The target was FliJ, a flagellar protein from Alphaproteobacteria.

Target sequence: MKKIKVLDLMTKRHGISRMRAAEVLNKLDNELENCRRITDELNELANEKSNTTEVSTSYLFQAERYLVMKLMAQKEILLNRQDYLSDEISSASKNVSAIQSKIDFINELKLQKLGELKAKQQDFEEQELQTMKKR

The site lay along two largely helical stretches of the target, from Asn34 to Glu48 and from Tyr59 to Arg81. It combined hydrophobic side chains, many of them leucines, with acidic and basic ones. The binder was an 83-residue minibinder that met this surface mainly through its first and third helices.

Starting binder: DSSSSSSSSSSSSAIHAFLKRIYRIMKFLADQSGDDDPEISRALRKARDALEDDNPEALKKAIELLFKIAKSKGGAFFFPFSQ

Here is the predicted structure of the unmutated complex.
Amino acid sequence: MKKIKVLDLMTKRHGISRMRAAEVLNKLDNELENCRRITDELNELANEKSNTTEVSTSYLFQAERYLVMKLMAQKEILLNRQDYLSDEISSASKNVSAIQSKIDFINELKLQKLGELKAKQQDFEEQELQTMKKR
Amino acid sequence: DSSSSSSSSSSSSAIHAFLKRIYRIMKFLADQSGDDDPEISRALRKARDALEDDNPEALKKAIELLFKIAKSKGGAFFFPFSQ
């Protein structure tokens, strides 16, 4: 009984750890998605300003192209951020899986212990029944 | 006349939308740097206020200020330079 209670407490503790690890993973996933969205927006701006045949060859159009070119110089920062986040997500995912493996192992131990207690209870009840027959 | 779907009204709206997209990208880059440079923070607040006020001239000025700050940082645009 006490050993099963300890296993229950360990499962609850690891369950909290898994939940916290999953929250970290979700945050990283959202950050990567946002970083990809910004990178895509920058690429779209660059394509729009390089492909336009509009009459806006004015100072304003040149200023817009200048701004986009300056941002494209920063594209490498965005790509490096994506690589960094991908690595962090891989590590966080492994952490979640490792915690889940601990929970699975403890649950197997619980099932073994419950089976042992059930067998002992059945043996006790059979002995109790036989004692009643003699009497 | 120019009161119909005029090009000047259309051009002003298109420029505002373009500047809004630029602001979005610049804010993200600044947030990634983790740099709490007061000049960058002030310029970003001016850009945010201009967007809330629907004021494309103020937005243009705030974005130009951000690029000026980036130029003065010697190519470490919104990014701490420490390798």
């Amino acid at each position: 009984m006490k050993k099963i209670k300890v296993l229950d407490l360990m499962t609850k503790r690891h369950g909290i750890s898994r939940m916290r690890a999953a929250e970290v993973l979700n945050k990283l996933d959202n950050e990567l998605e946002n970083c990809r969205r910004i990178t895509d927006e920058l690429n779209e701006l660059a394509n729009e300003k390089s492909n336009t045949t509009e009459v806006s060859t004015s100072y304003l159009f040149q200023a817009e192209r200048y701004l986009v070119m300056k941002l494209m110089a920063q594209k490498e920062i965005l790509l490096n951020r994506q690589d960094y986040l991908s690595d962090e997500i891989s590590s966080a995912s492994k952490n979640v899986s490792a915690i889940q493996s601990k929970i699975d192992f403890i649950n197997e131990l619980k099932l073994q212990k419950l089976g042992e207690l059930k067998a002992k209870q059945q043996d006790f009840e059979e002995q109790e029944l036989q004692t009643m027959k003699k009497r | 006349d120019s009161s119909s779907s005029s090009s000047s009204s259309s051009s002003s709206s298109a420029i505002h939308a373009f500047l809004k997209r630029i602001y979005r990208i610049m804010k993200f880059l600044a947030d990634q740097s983790g740099d709490d440079d007061p000049e960058i923070s002030r310029a970003l607040r001016k850009a945010r206020d201009a967007l809330e006020d629907d004021n494309p001239e103020a937005l243009k000025k705030a974005i130009e200020l951000l690029f000026k700050i980036a130029k003065s940082k010697g190519g470490a645009f919104f990014f701490p330079f420490s390798q």

Each design was made from the best one so far, the template, and compared with it. All structures and binding effects were model predictions, so experiments might tell a different story.

## Design 1: R21E

The mutation R21E, in the binder's first helix, was predicted to impair binding. Arg21 had rested against the target's Leu45 and formed salt bridges with Glu41, Glu44 and Glu48. With glutamate there, no reliable pose emerged. A negative charge facing that acidic cluster probably turned attraction into repulsion.

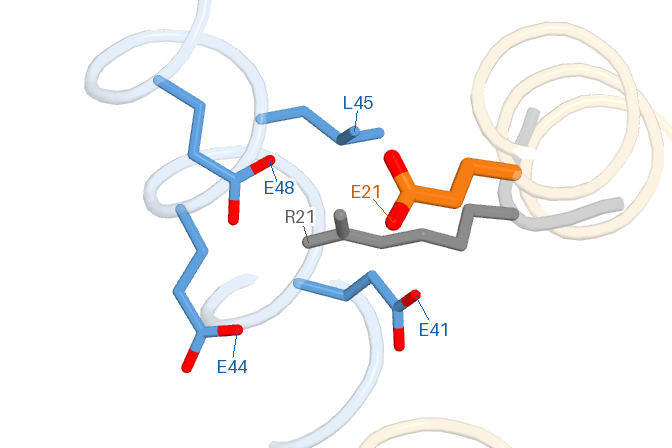
R21E is overlaid on the earlier pose near target Glu41, Glu44, Leu45 and Glu48, with the old side chain gray, the new one orange and target residues blue. The close-ups each come from a single predicted structure, whose polar contacts are dashed; the text goes by what most predictions agree on, which may be fewer bonds.

## Design 2: I25A, K60F and F67N

Together, I25A in the first helix and K60F and F67N in the third were predicted to impair binding. Binder Ile25 had nestled among the target's Ile38, Glu41, Leu42 and Leu71, and Phe67 had covered Leu67, Lys70 and Leu71. Binder Lys60 had only grazed target Tyr59. The variant had no dependable pose. Losing hydrophobic bulk on both helices was a plausible cause, though the mutations could not be judged separately.

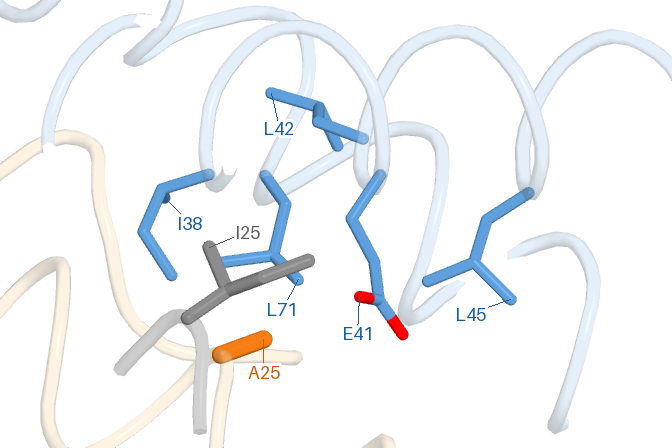
I25A is overlaid on the earlier pose among target Ile38, Glu41, Leu42, Leu45 and Leu71.

## Design 3: F28A

Predicted binding was essentially unchanged by F28A, in the first helix. The phenylalanine had touched the target's Cys35, Ile38 and Leu78, whereas alanine reached only Ile38. The pose shifted, bringing binder Leu29 against Ile38 and letting binder Gln32 hydrogen-bond to the backbone of target Glu31. These contacts may have made up for the missing ring. The template stayed as it was.

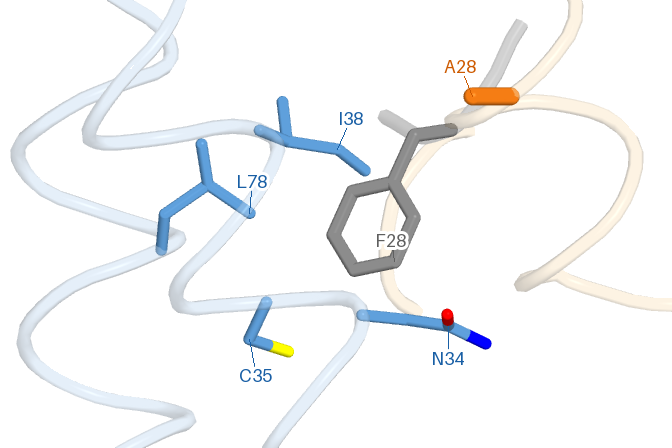
F28A is shown beside target Asn34, Cys35, Ile38 and Leu78.

## Design 4: R21L, L29K and Q32E

Three first-helix mutations, R21L, L29K and Q32E, were together predicted to impair binding. Leucine could not reproduce the salt bridges of Arg21. Lysine put a charge where Leu29 had lain against the target's Gln74 and Leu78, and glutamate replaced the hydrogen-bonding partner of target Arg81. No pose could be assigned with confidence, and the cost could not be traced to any one mutation.

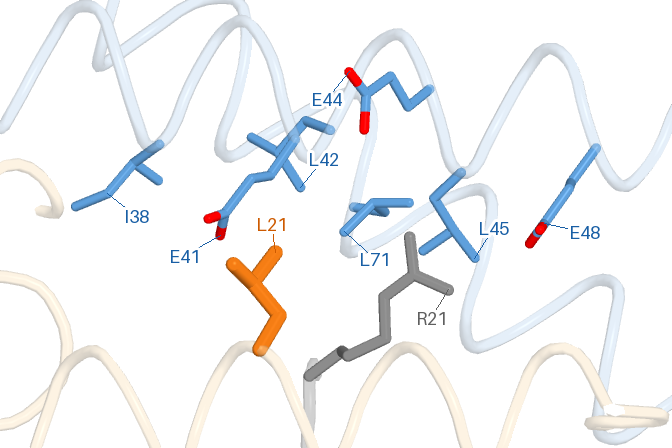
R21L is shown with target residues including Glu41, Glu44, Leu45 and Glu48.

## Design 5: K60Q

K60Q, in the third helix, left predicted binding about where it was. The lysine had brushed target Tyr59, and the glutamine brushed Ala63 instead. Exchanging flexible polar side chains at the edge of the interface apparently mattered little, and the mutation was not kept.

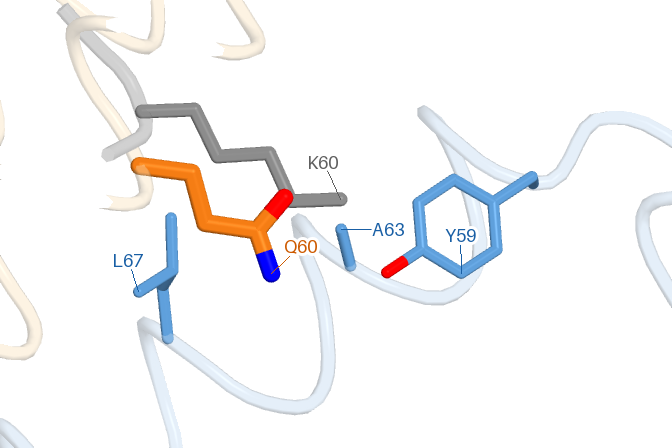
K60Q is shown near target Tyr59, Ala63 and Leu67, with the old binder laid onto the new pose.

## Design 6: R21M

With R21M, no real change in binding was predicted. The salt bridges to the target's Glu41, Glu44 and Glu48 disappeared, and the binder adopted a different pose, with methionine against target Lys49 and Glu64. Arginine was thus not indispensable, perhaps because a flexible, neutral chain could settle elsewhere. The starting design remained the template.

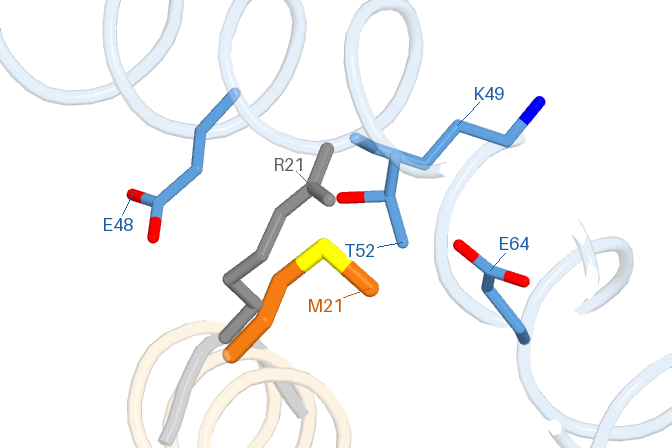
R21M is shown near target Glu48, Lys49, Thr52 and Glu64, with the old binder laid onto the new pose.

## Design 7: I15H

The first-helix mutation I15H was predicted to improve binding greatly. Isoleucine had scarcely reached the target's Glu64. Histidine packed against both Leu60 and Glu64 and formed a hydrogen bond to the glutamate. Its ring offers a flat surface along with polar nitrogens, which likely suited this pairing of a hydrophobic and an acidic neighbor. Although binder Phe67 lost touch with target Leu71, this design became the template.

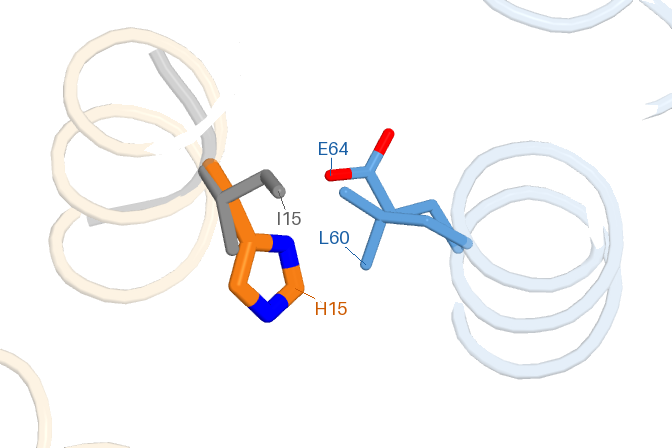
I15H is shown beside target Leu60 and Glu64.

## Design 8: F67Y

Binding was predicted to improve with F67Y, in the third helix. The phenylalanine had leaned on target Leu67, while tyrosine lay against Tyr59, Ala63 and Tyr66. Binder Ile22 also gained target Leu45, and binder Lys60 gained Leu60, although some first-helix contacts were lost. A ring with a polar tip may have suited the target's tyrosine-lined patch, but no new hydrogen bond appeared to explain the gain. The new template carried I15H and F67Y.

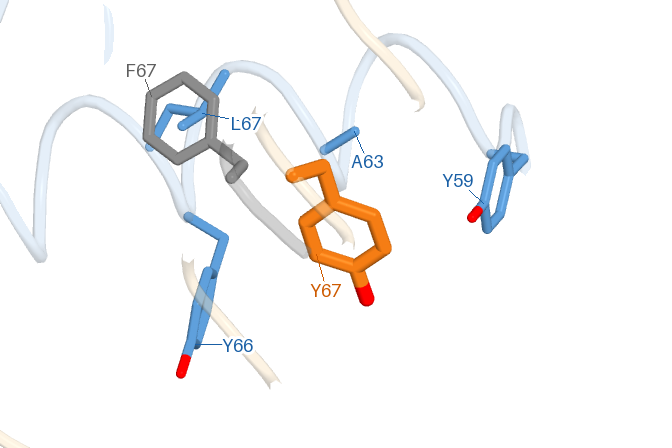
F67Y is shown with target Tyr59, Ala63, Tyr66 and Leu67, the old binder laid onto the new pose.

## Design 9: F18L, I22V and L66A

Combining F18L and I22V in the first helix with L66A in the third was predicted to impair binding severely. Binder Phe18 had spanned the target's Leu45, Lys49, Glu64 and Val68, and leucine retained only Leu45. Position 22 moved from target Leu45 to Leu67, while position 66 lost its hold on Leu67. The pose shifted, and binder His15 left target Leu60. Shrinking these hydrophobic side chains all at once probably left the interface underfilled.

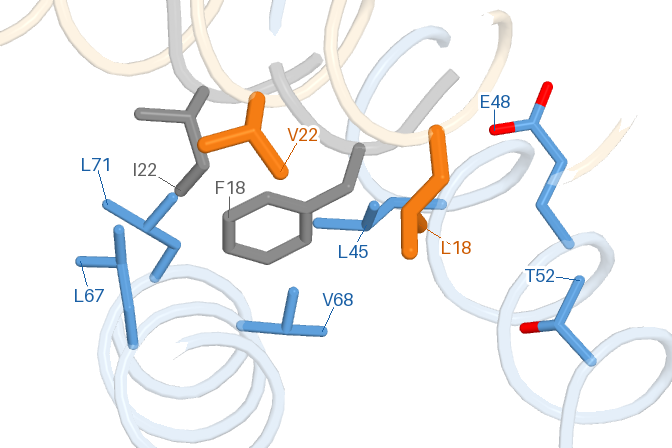
F18L and I22V are shown near target Leu45, Leu67, Val68 and Leu71, with the old binder laid onto the new pose.

## Design 10: K60Y

K60Y was also predicted to impair binding sharply. Lysine had rested on target Leu60, but tyrosine lay against Tyr66 and Leu67 in a shifted pose. The binder's Ile63 lost target Leu60, its Glu64 lost Tyr59, and its Met26 lost Leu71. The bulky ring seemed to win its contacts by displacing the surrounding interface, something the milder glutamine had not appeared to do on the earlier template.

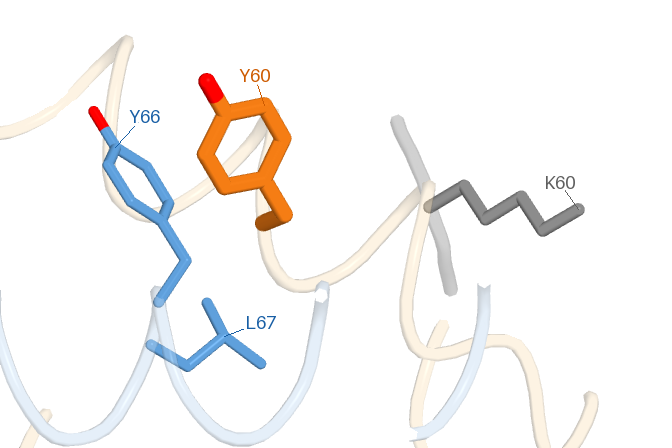
K60Y is shown against target Tyr66 and Leu67, with the old binder laid onto the new pose.

## Design 11: F18K

F18K made little difference to predicted binding. Lysine gave up the ring's contacts with the target's Lys49 and Val68, but still lay against Leu45 and formed a salt bridge with Glu64. Its hydrocarbon stem and charged tip apparently compensated for the lost aromatic surface. The template kept Phe18.

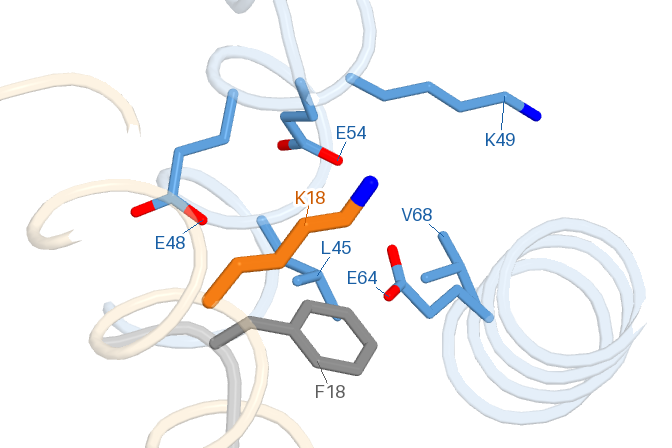
F18K is shown among target Leu45, Lys49, Glu64 and Val68, with the old binder laid onto the new pose.

## Design 12: L29E

For L29E, the prediction was a large impairment of binding. Leucine had packed against target Leu78, whereas glutamate hydrogen-bonded to Gln74. The pose shifted, binder His15 lost its hydrogen bond to target Glu64, and binder Phe18 left Leu45 and Lys49. A charge was probably ill suited to this partly hydrophobic spot, and the new bond did not offset the disruption farther along the helix.

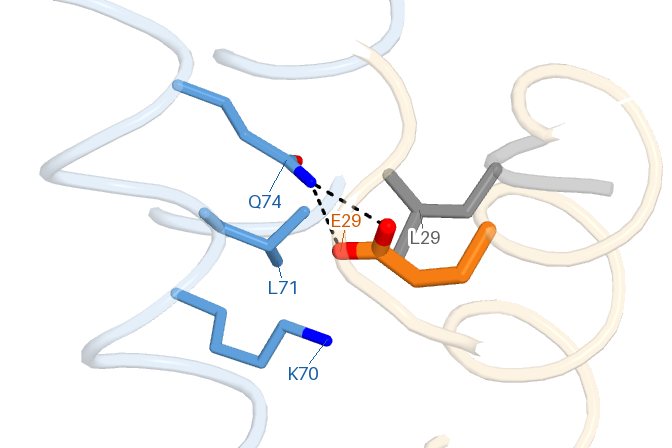
L29E is shown near target Lys70, Leu71 and Gln74, with the old binder laid onto the new pose.

## Design 13: F77W

In the loop after the binder's third helix, F77W was predicted to leave binding much the same. Both rings lay against the target's Leu67, Lys70 and Leu71, and both residues made a backbone hydrogen bond to Gln74. The larger ring found no new partner, which may explain why it offered no advantage. It was not carried forward.

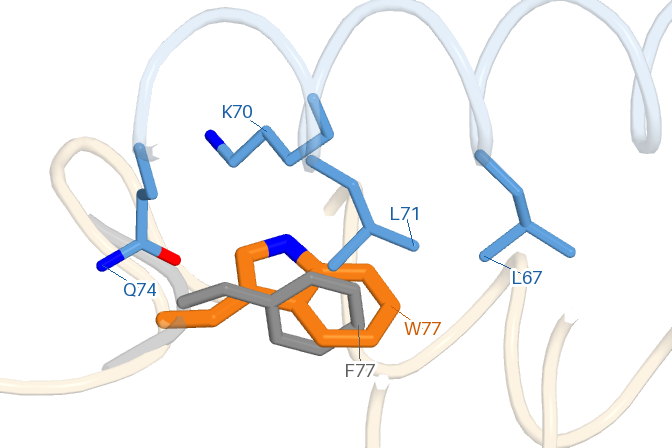
F77W is shown against target Leu67, Lys70, Leu71 and Gln74.

## Design 14: A70M

The third-helix mutation A70M was close to neutral for predicted binding. Alanine had touched target Tyr66, and the longer methionine reached Leu67 and Leu71 instead. Binder Ile25 regained target Leu71, but binder Phe77 lost its backbone hydrogen bond to Gln74. Gains and losses seemed to cancel, and the template was unchanged.

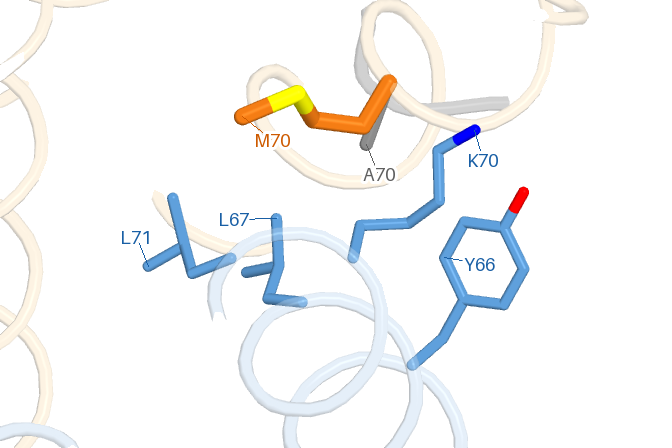
A70M is shown near target Tyr66, Leu67, Lys70 and Leu71.

## Design 15: I25M

I25M was predicted to impair binding. Methionine kept the isoleucine's contacts with the target's Ile38, Glu41 and Leu42 and added Leu71. A turn along the helix, however, binder Phe28 lost target Cys35 and Leu78, and binder Leu29 also lost Leu78. The longer, unbranched chain may have fitted its own pocket at the expense of its neighbors.

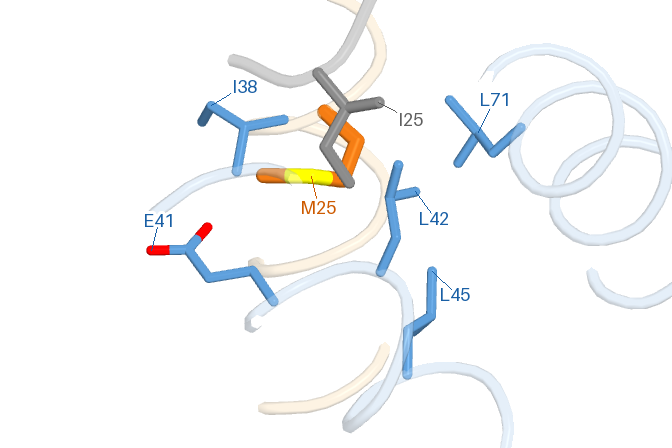
I25M is shown among target Ile38, Glu41, Leu42, Leu45 and Leu71.

## Design 16: I25V, F28Y and E64I

I25V and F28Y in the first helix, joined by E64I in the third, were predicted to improve binding. Valine retained the target's Ile38, Glu41 and Leu42 and added Leu71. Tyrosine kept Cys35, Ile38 and Leu78 and added Asn34. At binder position 64, isoleucine touched target Leu60 as well as Tyr59, which the glutamate had already reached. A compact branched residue, a polar-tipped ring and a new hydrophobic side chain each plausibly matched their surroundings, but none was tested alone. All three entered the template.

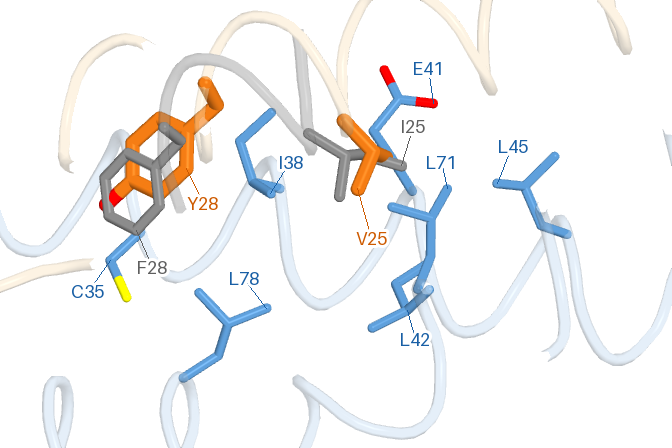
I25V and F28Y are shown with target Cys35, Ile38, Leu42, Leu71 and Leu78.

## Design 17: R21W

The mutation R21W was predicted to impair binding substantially. Arginine had formed salt bridges with the target's Glu41 and Glu48. Tryptophan instead packed against Glu48 and Lys49 and hydrogen-bonded to the backbone of Leu45. As the pose shifted, binder His15 lost its hydrogen bond to target Glu64, and binder Phe18 left Leu45 and Glu48. Since methionine had been tolerated on an earlier template, the ring's rigid bulk probably mattered beyond the loss of charge.

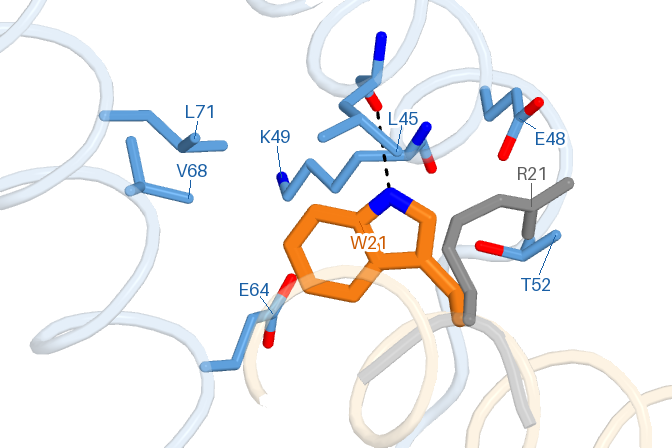
R21W is shown near target Leu45, Glu48 and Lys49, with the old binder laid onto the new pose.

## What the target favored

The best was design 16, carrying I15H, I25V, F28Y, E64I and F67Y. It had a confidently modelled interface and was predicted to bind far better than the starting binder.

Final binder: DSSSSSSSSSSSSAHHAFLKRIYRVMKYLADQSGDDDPEISRALRKARDALEDDNPEALKKAIILLYKIAKSKGGAFFFPFSQ

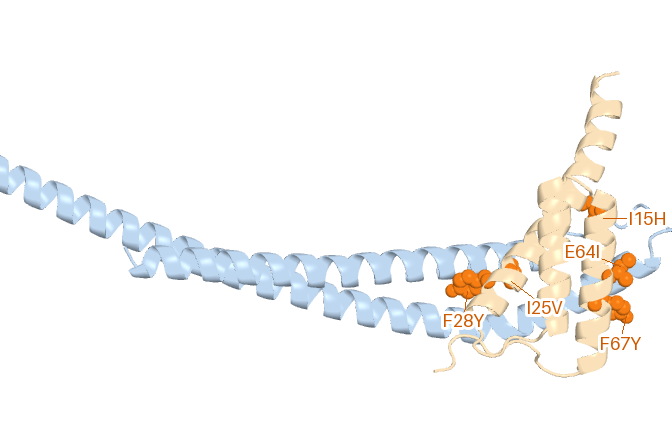
The final complex is shown with the target pale blue, the binder pale orange and the side chains that differ from the start as orange spheres.

Along the binder's first helix, the predictions favored histidine at 15, against target Leu60 and Glu64, and arginine at 21, facing the glutamate cluster. Position 18 accepted phenylalanine or lysine over target Leu45. At 25, a branched hydrophobic residue suited target Ile38, Leu42 and Leu71, and at 29 leucine was preferred to a charge. Position 28 ended as tyrosine, though alanine had been tolerated.

On the third helix, the predictions favored tyrosine at 67, beside target Tyr59 and Tyr66, and a flexible polar residue at 60. Isoleucine at 64 was supported only in combination, and extra bulk at 70 or loop position 77 brought no clear gain.

The predictions argued against glutamate at binder positions 21 and 29, large rings at 21 and 60, methionine at 25, and trimming several hydrophobic side chains together. They favored new contacts that left the rest of the interface largely in place.